A protein surface that mixes opposite charges with exposed hydrocarbon poses an awkward problem: a binder must cover the nonpolar patches without stranding the charges beside them. The target, a four-helix bundle protein from Anaerolineae (possibly one domain of it), presented such a surface across its helices and an adjoining loop. The binder was a nanobody, numbered sequentially along its chain. All structures and effects on binding were predicted by computation, and none was measured.

Target sequence: MAKGDELEDRLIDFAVAVLDLCDKLPPTAAGRHVEDQLLRSGTAPAPHYSEARSAESKRDFVHKLRLALKEMNESKVWLKIVVRRNMAPVDEASALLTESQELARILYASIQTTQGRRPNSSDH

Starting nanobody: QVQLQESGGGLVQAGGSLRLSCAASGSISSFFSMDWDRQAPGKQRELVATISNRGKIKYADSVKGRFTISRDNAKNTVYLQMNSLKPEDTAVYYCNALLLLAGGETIRYWGQGTQVTVSS

Predicted complex (target, then binder):
């Protein structure tokens, strides 16, 4: 398995889980607004990461990873809203929120490593 | 570019039925979901019913048990069967569809609307 395949697969699985969660949002103006936003923000990180894997330079790679991280951070906000408003089954929404936080940390760490920073700066 | 065209609206007595149709210029299986909204004069547009490309169906509380959304992929058409109509169902009914693009972008297409008038 090529380097980066595992992260790409996790981002794709996250996108699929977002699609599944959106099926359970309520048929209200608020539910549709959240669906439209979360569908975009939750499905965008995977293609941004896929493009980053084909980047022409470290700078281009970091730029594309920052796009993926930006969308993942937005997904966290929408998922927090879903949980706080009880707009979907709490176990499913909370599990997806937890995964979004972990994926954001991984994307952030990948940016730091590419820029020559250690993932755990407290080692100093 | 997708075009959506509603038909089947009209005047009906309270307690009556109508069936709305929404014909799409492209394959409806490509949309993430297709919805019916309605807007009464002086009121905000409200979601009435939705059907996803996986067959998940949702209804607004005000129409549950009276309205049925369905789709026919072969005819590229979504339907709204409206039974037990009430004067408060009087509105322009809009078909709309959500397209989820590669890269995560979303586009919502809207039809022109069809008038439903329920007389008491």
């Amino acid at each position: 398995m090529a380097k980066g395949d595992e992260l790409e697969d996790r981002l794709i699985d996250f996108a699929v889980a977002v699609l599944d969660l959106c099926d359970k949002l309520p048929p209200t103006a608020a539910g549709r607004h959240v669906e439209d936003q979360l569908l975009r923000s939750g499905t965008a990180p995977a293609p941004h990461y896929s493009e980053a894997r084909s980047a022409e330079s470290k700078r281009d790679f970091v730029h594309k990873l920052r796009l993926a991280l930006k969308e993942m951070n937005e997904s966290k906000v929408w998922l927090k809203i879903v949980v706080r408003r009880n707009m979907a089954p709490v176990d499913e929404a909370s599990a997806l929120l937890t995964e979004s936080q972990e994926l954001a940390r991984i994307l952030y760490a990948s940016i730091q490593t590419t820029q020559g920073r250690r993932p755990n700066s407290s080692d100093h | 570019q997708v075009q959506l065209q509603e038909s089947g609206g009209g005047l009906v007595q309270a307690g009556g039925s109508l069936r709305l149709s929404c014909a799409a210029s492209g394959s409806i299986s490509s949309f993430f979901s297709m919805d019916w909204d309605r807007q009464a004069p002086g009121k905000q547009r409200e979601l009435v019913a939705t059907i996803s490309n996986r067959g998940k169906i949702k209804y607004a509380d005000s129409v549950k048990g009276r309205f049925t959304i369905s789709r026919d992929n072969a005819k590229n058409t979504v339907y709204l069967q409206m039974n037990s109509l009430k004067p408060e169902d009087t509105a322009v009914y809009y078909c709309n569809a959500l397209l989820l693009l590669a890269g995560g972008e979303t586009i919502r297409y809207w039809g022109q609307g069809t008038q439903v008038t329920v007389s008491s």

Initially, the binder's Asp35 and Asp37 formed salt bridges with target Arg32, its Arg54 with target Asp23, and its Arg108 with target Asp36. This design served as the first lead.

Carrying aspartate in place of Lys58 and glutamate in place of Asn96, the binder formed a predicted interaction that roughly matched the current lead's. In CDR2, Lys58 had hydrogen-bonded to the target backbone at Cys22, Asp23 and Leu25; aspartate found no steady partner. In CDR3, Asn96 had grazed target Arg32, whereas glutamate paired with the target's own Lys58. The pose had changed, so the tie did not show that the original contacts were dispensable. Neither mutation was kept.

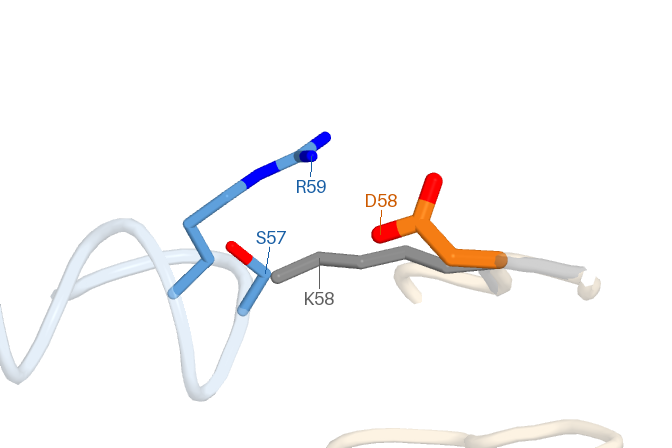
Aspartate (orange) in place of Lys58 (gray) near target Ser57 and Arg59 (blue), with the old binder laid onto the new pose. Only one of the repeated predictions is pictured each time, with dashes for its possible hydrogen bonds; a bond that most other predictions lack is treated as absent in the text.

With asparagine in place of Lys58, predicted binding became far worse. No reliable pose emerged, and lysine was retained. The short, neutral amide presumably could not reach the backbone carbonyls available to lysine's ammonium group.

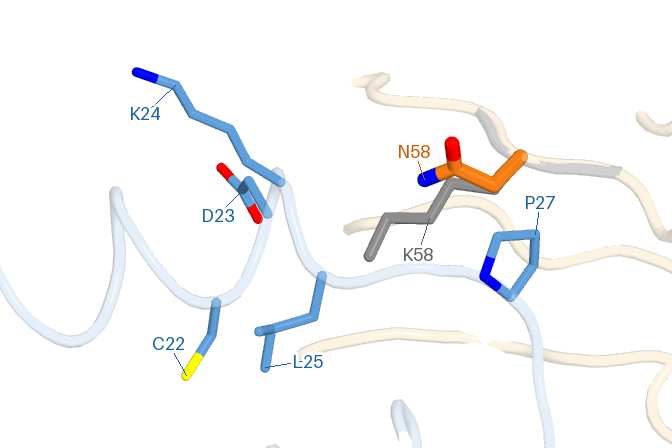
Asparagine in place of Lys58, laid onto the earlier pose beside target Cys22 to Leu25 and Pro27.

With leucine in place of Phe32 and tyrosine in place of Lys56, the mutant ranked far below the current lead in predicted binding. Phe32, in CDR1, had rested on target Leu19 and Leu39, and Lys56, in CDR2, against target Asp23. The rejected mutant could not be placed with confidence; losing either the ring or the charge might have been responsible.

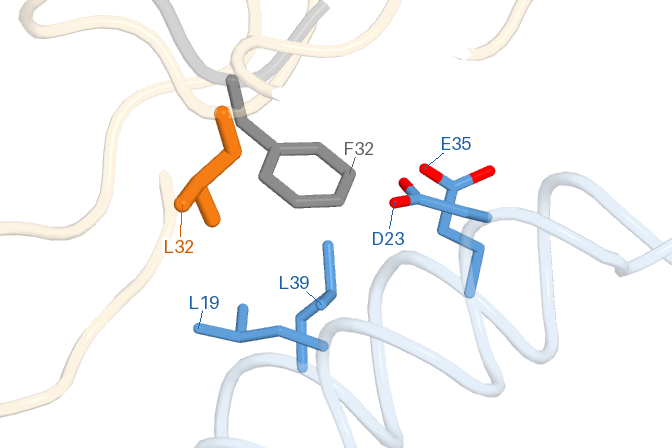
Leucine in place of Phe32, with target Leu19, Asp23, Glu35 and Leu39.

Grafting isoleucine in place of Thr106 greatly improved the modelled grip on the target. This CDR3 threonine had leaned on target Arg40; isoleucine lay against both Arg40 and Asp36. Charged side chains have hydrocarbon stems, which the larger, nonpolar residue probably covered better. This mutant became the current lead.

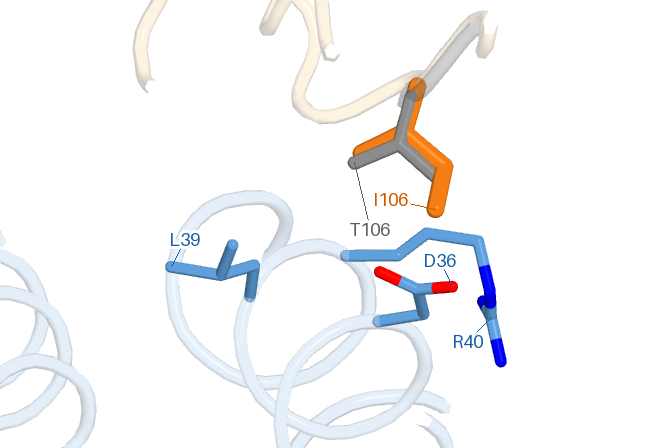
Isoleucine in place of Thr106, with target Asp36, Leu39 and Arg40.

Arginine in place of both Asn96 and Ile106 was predicted to be severely detrimental. The light touch on target Arg32 and the packing on Asp36 and Arg40 gave way to no dependable pose. Each new cation might have faced a target arginine, although their effects could not be separated. Both were discarded.

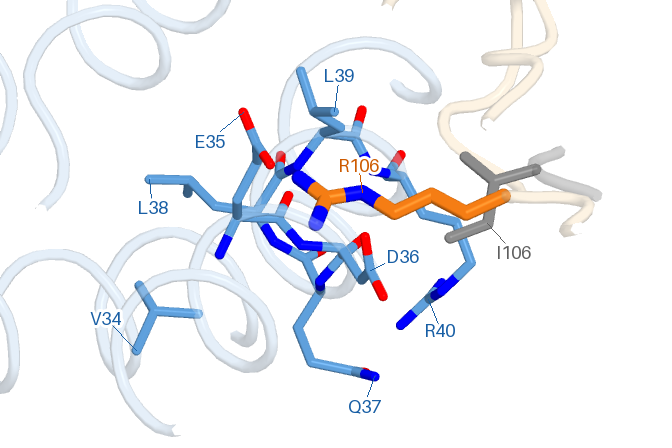
Arginine in place of Ile106, laid onto the earlier pose beside target Val34 to Arg40.

Carrying lysine in place of Arg54 and valine in place of Ile106, the binder was expected to hold about as well as the current lead, which stayed. Arg54, in CDR2, had bridged target Asp20 and Asp23; lysine kept only Asp20. Valine preserved the packing on Asp36 and Arg40 and added Leu39. Nearby, the binder's Phe32 and Arg108 gained contacts with target Glu35, while its Lys58 lost some, so gains and losses may have cancelled.

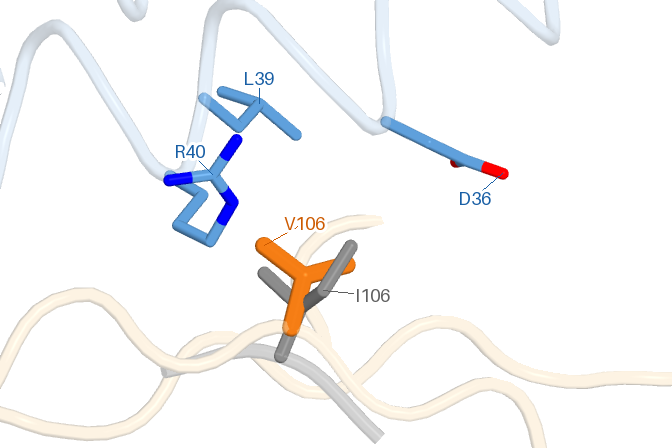
Valine in place of Ile106, with target Asp36, Leu39 and Arg40.

For histidine in place of Phe32, predicted binding got better. The imidazole kept target Leu39 but relinquished Leu19, and the binder's Lys58 gained a salt bridge with target Glu35. A more polar ring may have suited this border between leucines and a carboxylate. The mutant became the current lead.

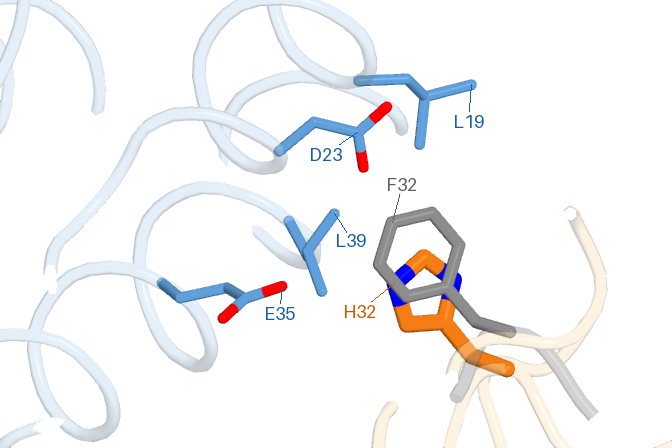
Histidine in place of Phe32, with target Leu19, Asp23, Glu35 and Leu39.

With glutamate in place of Tyr59 and arginine in place of Glu105, the mutant's predicted binding ranked alongside the current lead's. Before and after, position 59 in CDR2 only brushed target Pro27, and position 105 in CDR3 only brushed target Arg40. Both seemed too peripheral for charge to matter much, and neither mutation was carried forward.

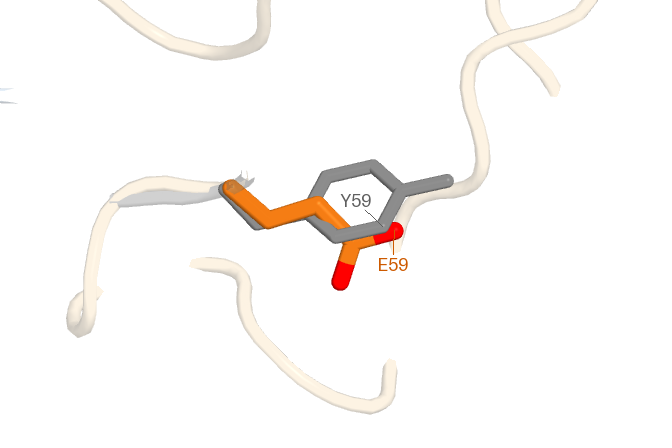
Glutamate in place of Tyr59, with no target residue close enough to be drawn.

Introducing isoleucine in place of Leu100 sharply loosened the predicted grip. This CDR3 leucine had made only glancing contact with target Leu39 and Thr43, yet the mutant had no credible pose and was dropped. The contacts did not explain this; branching nearer the backbone may have disturbed the loop.

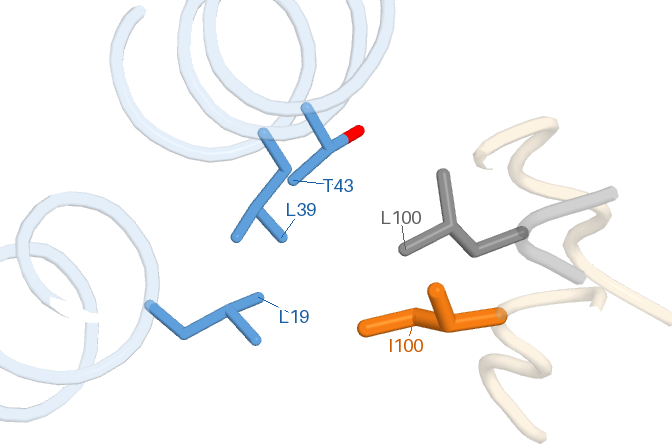
Isoleucine in place of Leu100, with target Leu19, Leu39 and Thr43.

Serine in place of Gly104 was judged inconsequential for predicted binding. The CDR3 glycine had skimmed target Arg40, Thr43 and Ala44, whereas serine hydrogen-bonded to target Glu71. That bond perhaps only repaid the cost of displacing water, and glycine stayed.

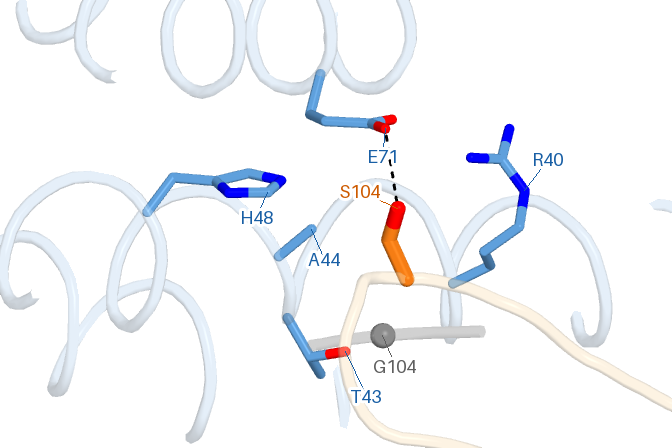
Serine in place of Gly104, with target Arg40, Thr43, Ala44, His48 and Glu71.

Carrying aspartate in place of Tyr59, the binder made a modelled interaction comparable to that of the current lead. Like the ring, the carboxylate scarcely met target Pro27, so little was apparently at stake. The lead was unchanged.

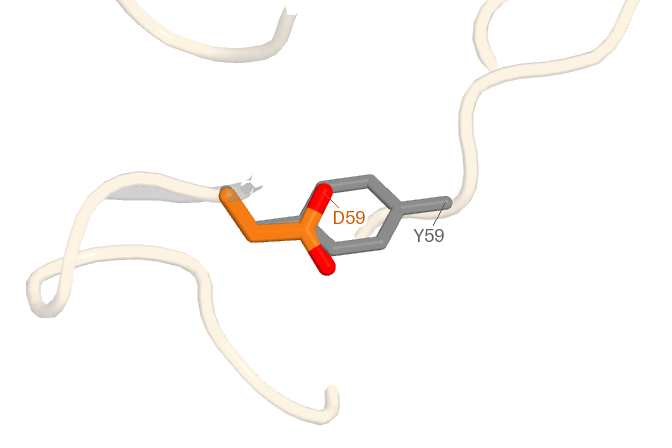
Aspartate in place of Tyr59, with no target residue near enough to be shown.

When it came to tyrosine in place of His32 and proline in place of Gly103, predicted binding got far better. Tyrosine kept histidine's contact with target Leu39, and also lay against Glu35 and hydrogen-bonded to it. In CDR3, proline settled onto target Ala44, Pro47 and His48, which glycine had merely approached. The phenol offered both a nonpolar face and a donor, and proline may have stiffened the loop, but neither was tested alone. Both passed into the current lead.

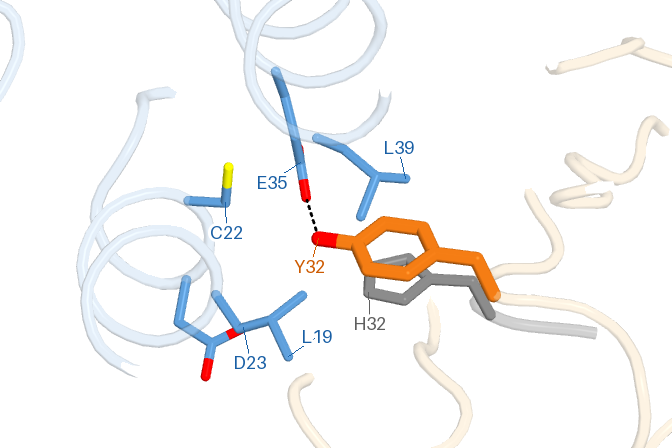
Tyrosine in place of His32, with target Leu19, Cys22, Asp23, Glu35 and Leu39.

With glutamate in place of Gly104, the mutant fell far below the current lead in predicted binding. Unlike glycine, it packed against and hydrogen-bonded to target His48, but it also brought negative charge close to target Glu71. The binder's Tyr32 stopped packing on target Glu35, and its Arg45 neared target Arg32. Repulsion probably outweighed the new bond, and the mutation was rejected.

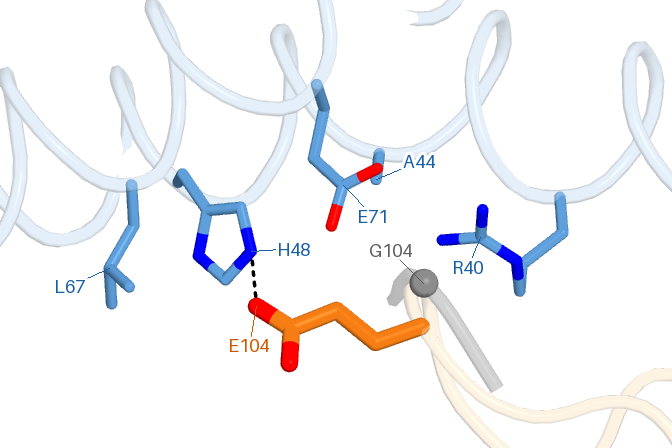
Glutamate in place of Gly104, with target Arg40, Ala44, His48, Leu67 and Glu71.

Placing isoleucine at the position of Lys58 greatly weakened the computed grip. Only the packing on target Pro27 survived there: hydrocarbon could supply neither the backbone hydrogen bonds nor the salt bridge to target Glu35. The binder's Tyr32 also lost Glu35, and new CDR3 contacts with target Thr43 evidently did not compensate. Lysine was kept.

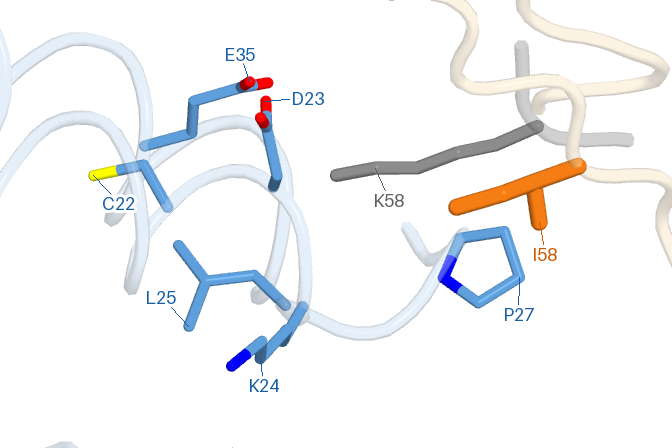
Isoleucine in place of Lys58, with target Cys22 to Leu25, Pro27 and Glu35.

Alanine in place of Tyr59 had a negligible predicted effect on binding. The faint contact with target Pro27 persisted without the ring, again suggesting a side chain outside the working interface. The current lead stood.

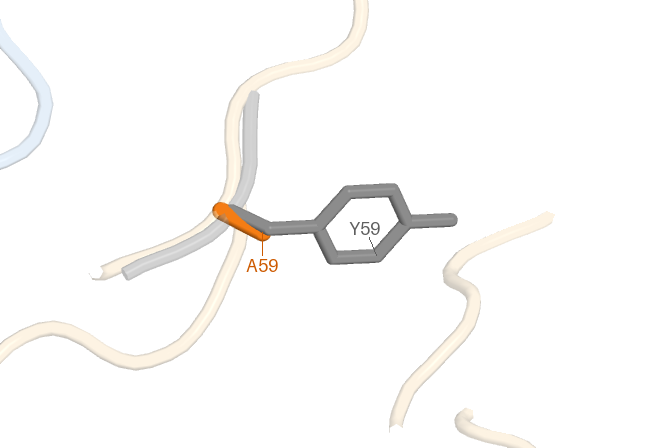
Alanine in place of Tyr59, with no target residue within drawing range.

Carrying aspartate in place of Gly104, the binder formed a far weaker predicted interaction than the current lead and was set aside. Where glycine had lightly touched target Glu71, a carboxylate now lay near it, and the binder's Tyr32 again lost its packing on target Glu35. Since neutral serine had been tolerated in an earlier lead, charge was the likeliest cause.

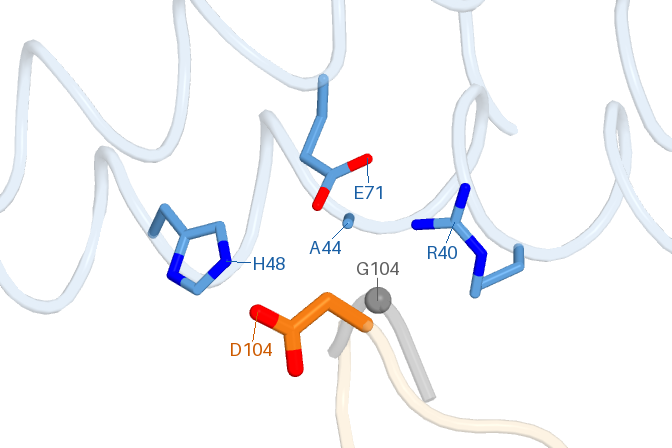
Aspartate in place of Gly104, with target Arg40, Ala44, His48 and Glu71.

The best design overall carried tyrosine in place of Phe32, proline in place of Gly103 and isoleucine in place of Thr106. Its interface was confidently modelled, and its predicted binding far surpassed that of the starting nanobody.

Final nanobody: QVQLQESGGGLVQAGGSLRLSCAASGSISSFYSMDWDRQAPGKQRELVATISNRGKIKYADSVKGRFTISRDNAKNTVYLQMNSLKPEDTAVYYCNALLLLAPGEIIRYWGQGTQVTVSS

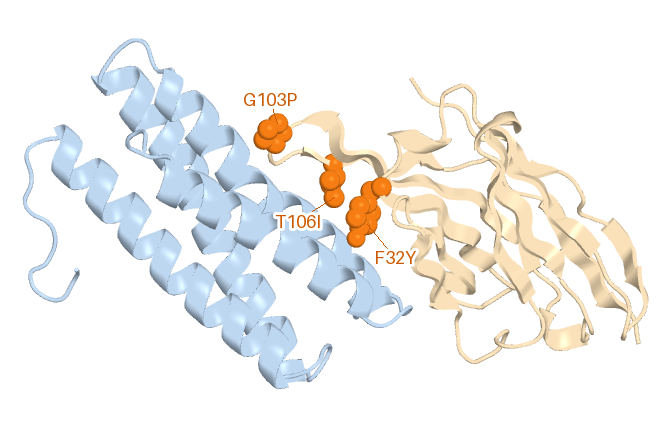
The final complex, with the target pale blue, the binder pale orange and the side chains differing from the start as orange spheres.

The predictions favored a binder with lysine at 58, reaching the target backbone at Cys22 and Leu25 and the carboxylate of Glu35, and a polar aromatic at 32, spanning target Glu35 and Leu39. They favored a branched hydrocarbon at 106 over target Asp36 and Arg40 and, in company with Tyr32, proline at 103 against target Ala44, Pro47 and His48. The binder's Asp35, Asp37, Arg54 and Arg108 supplied salt bridges, although none was tested alone, while position 59 accepted varied side chains. The changes to avoid were replacing the binder's Lys58, exchanging its Leu100 for isoleucine, introducing arginines together at 96 and 106, pairing leucine at 32 with tyrosine at 56, and placing an acid at 104, where only glycine or serine was tolerated beside target Glu71.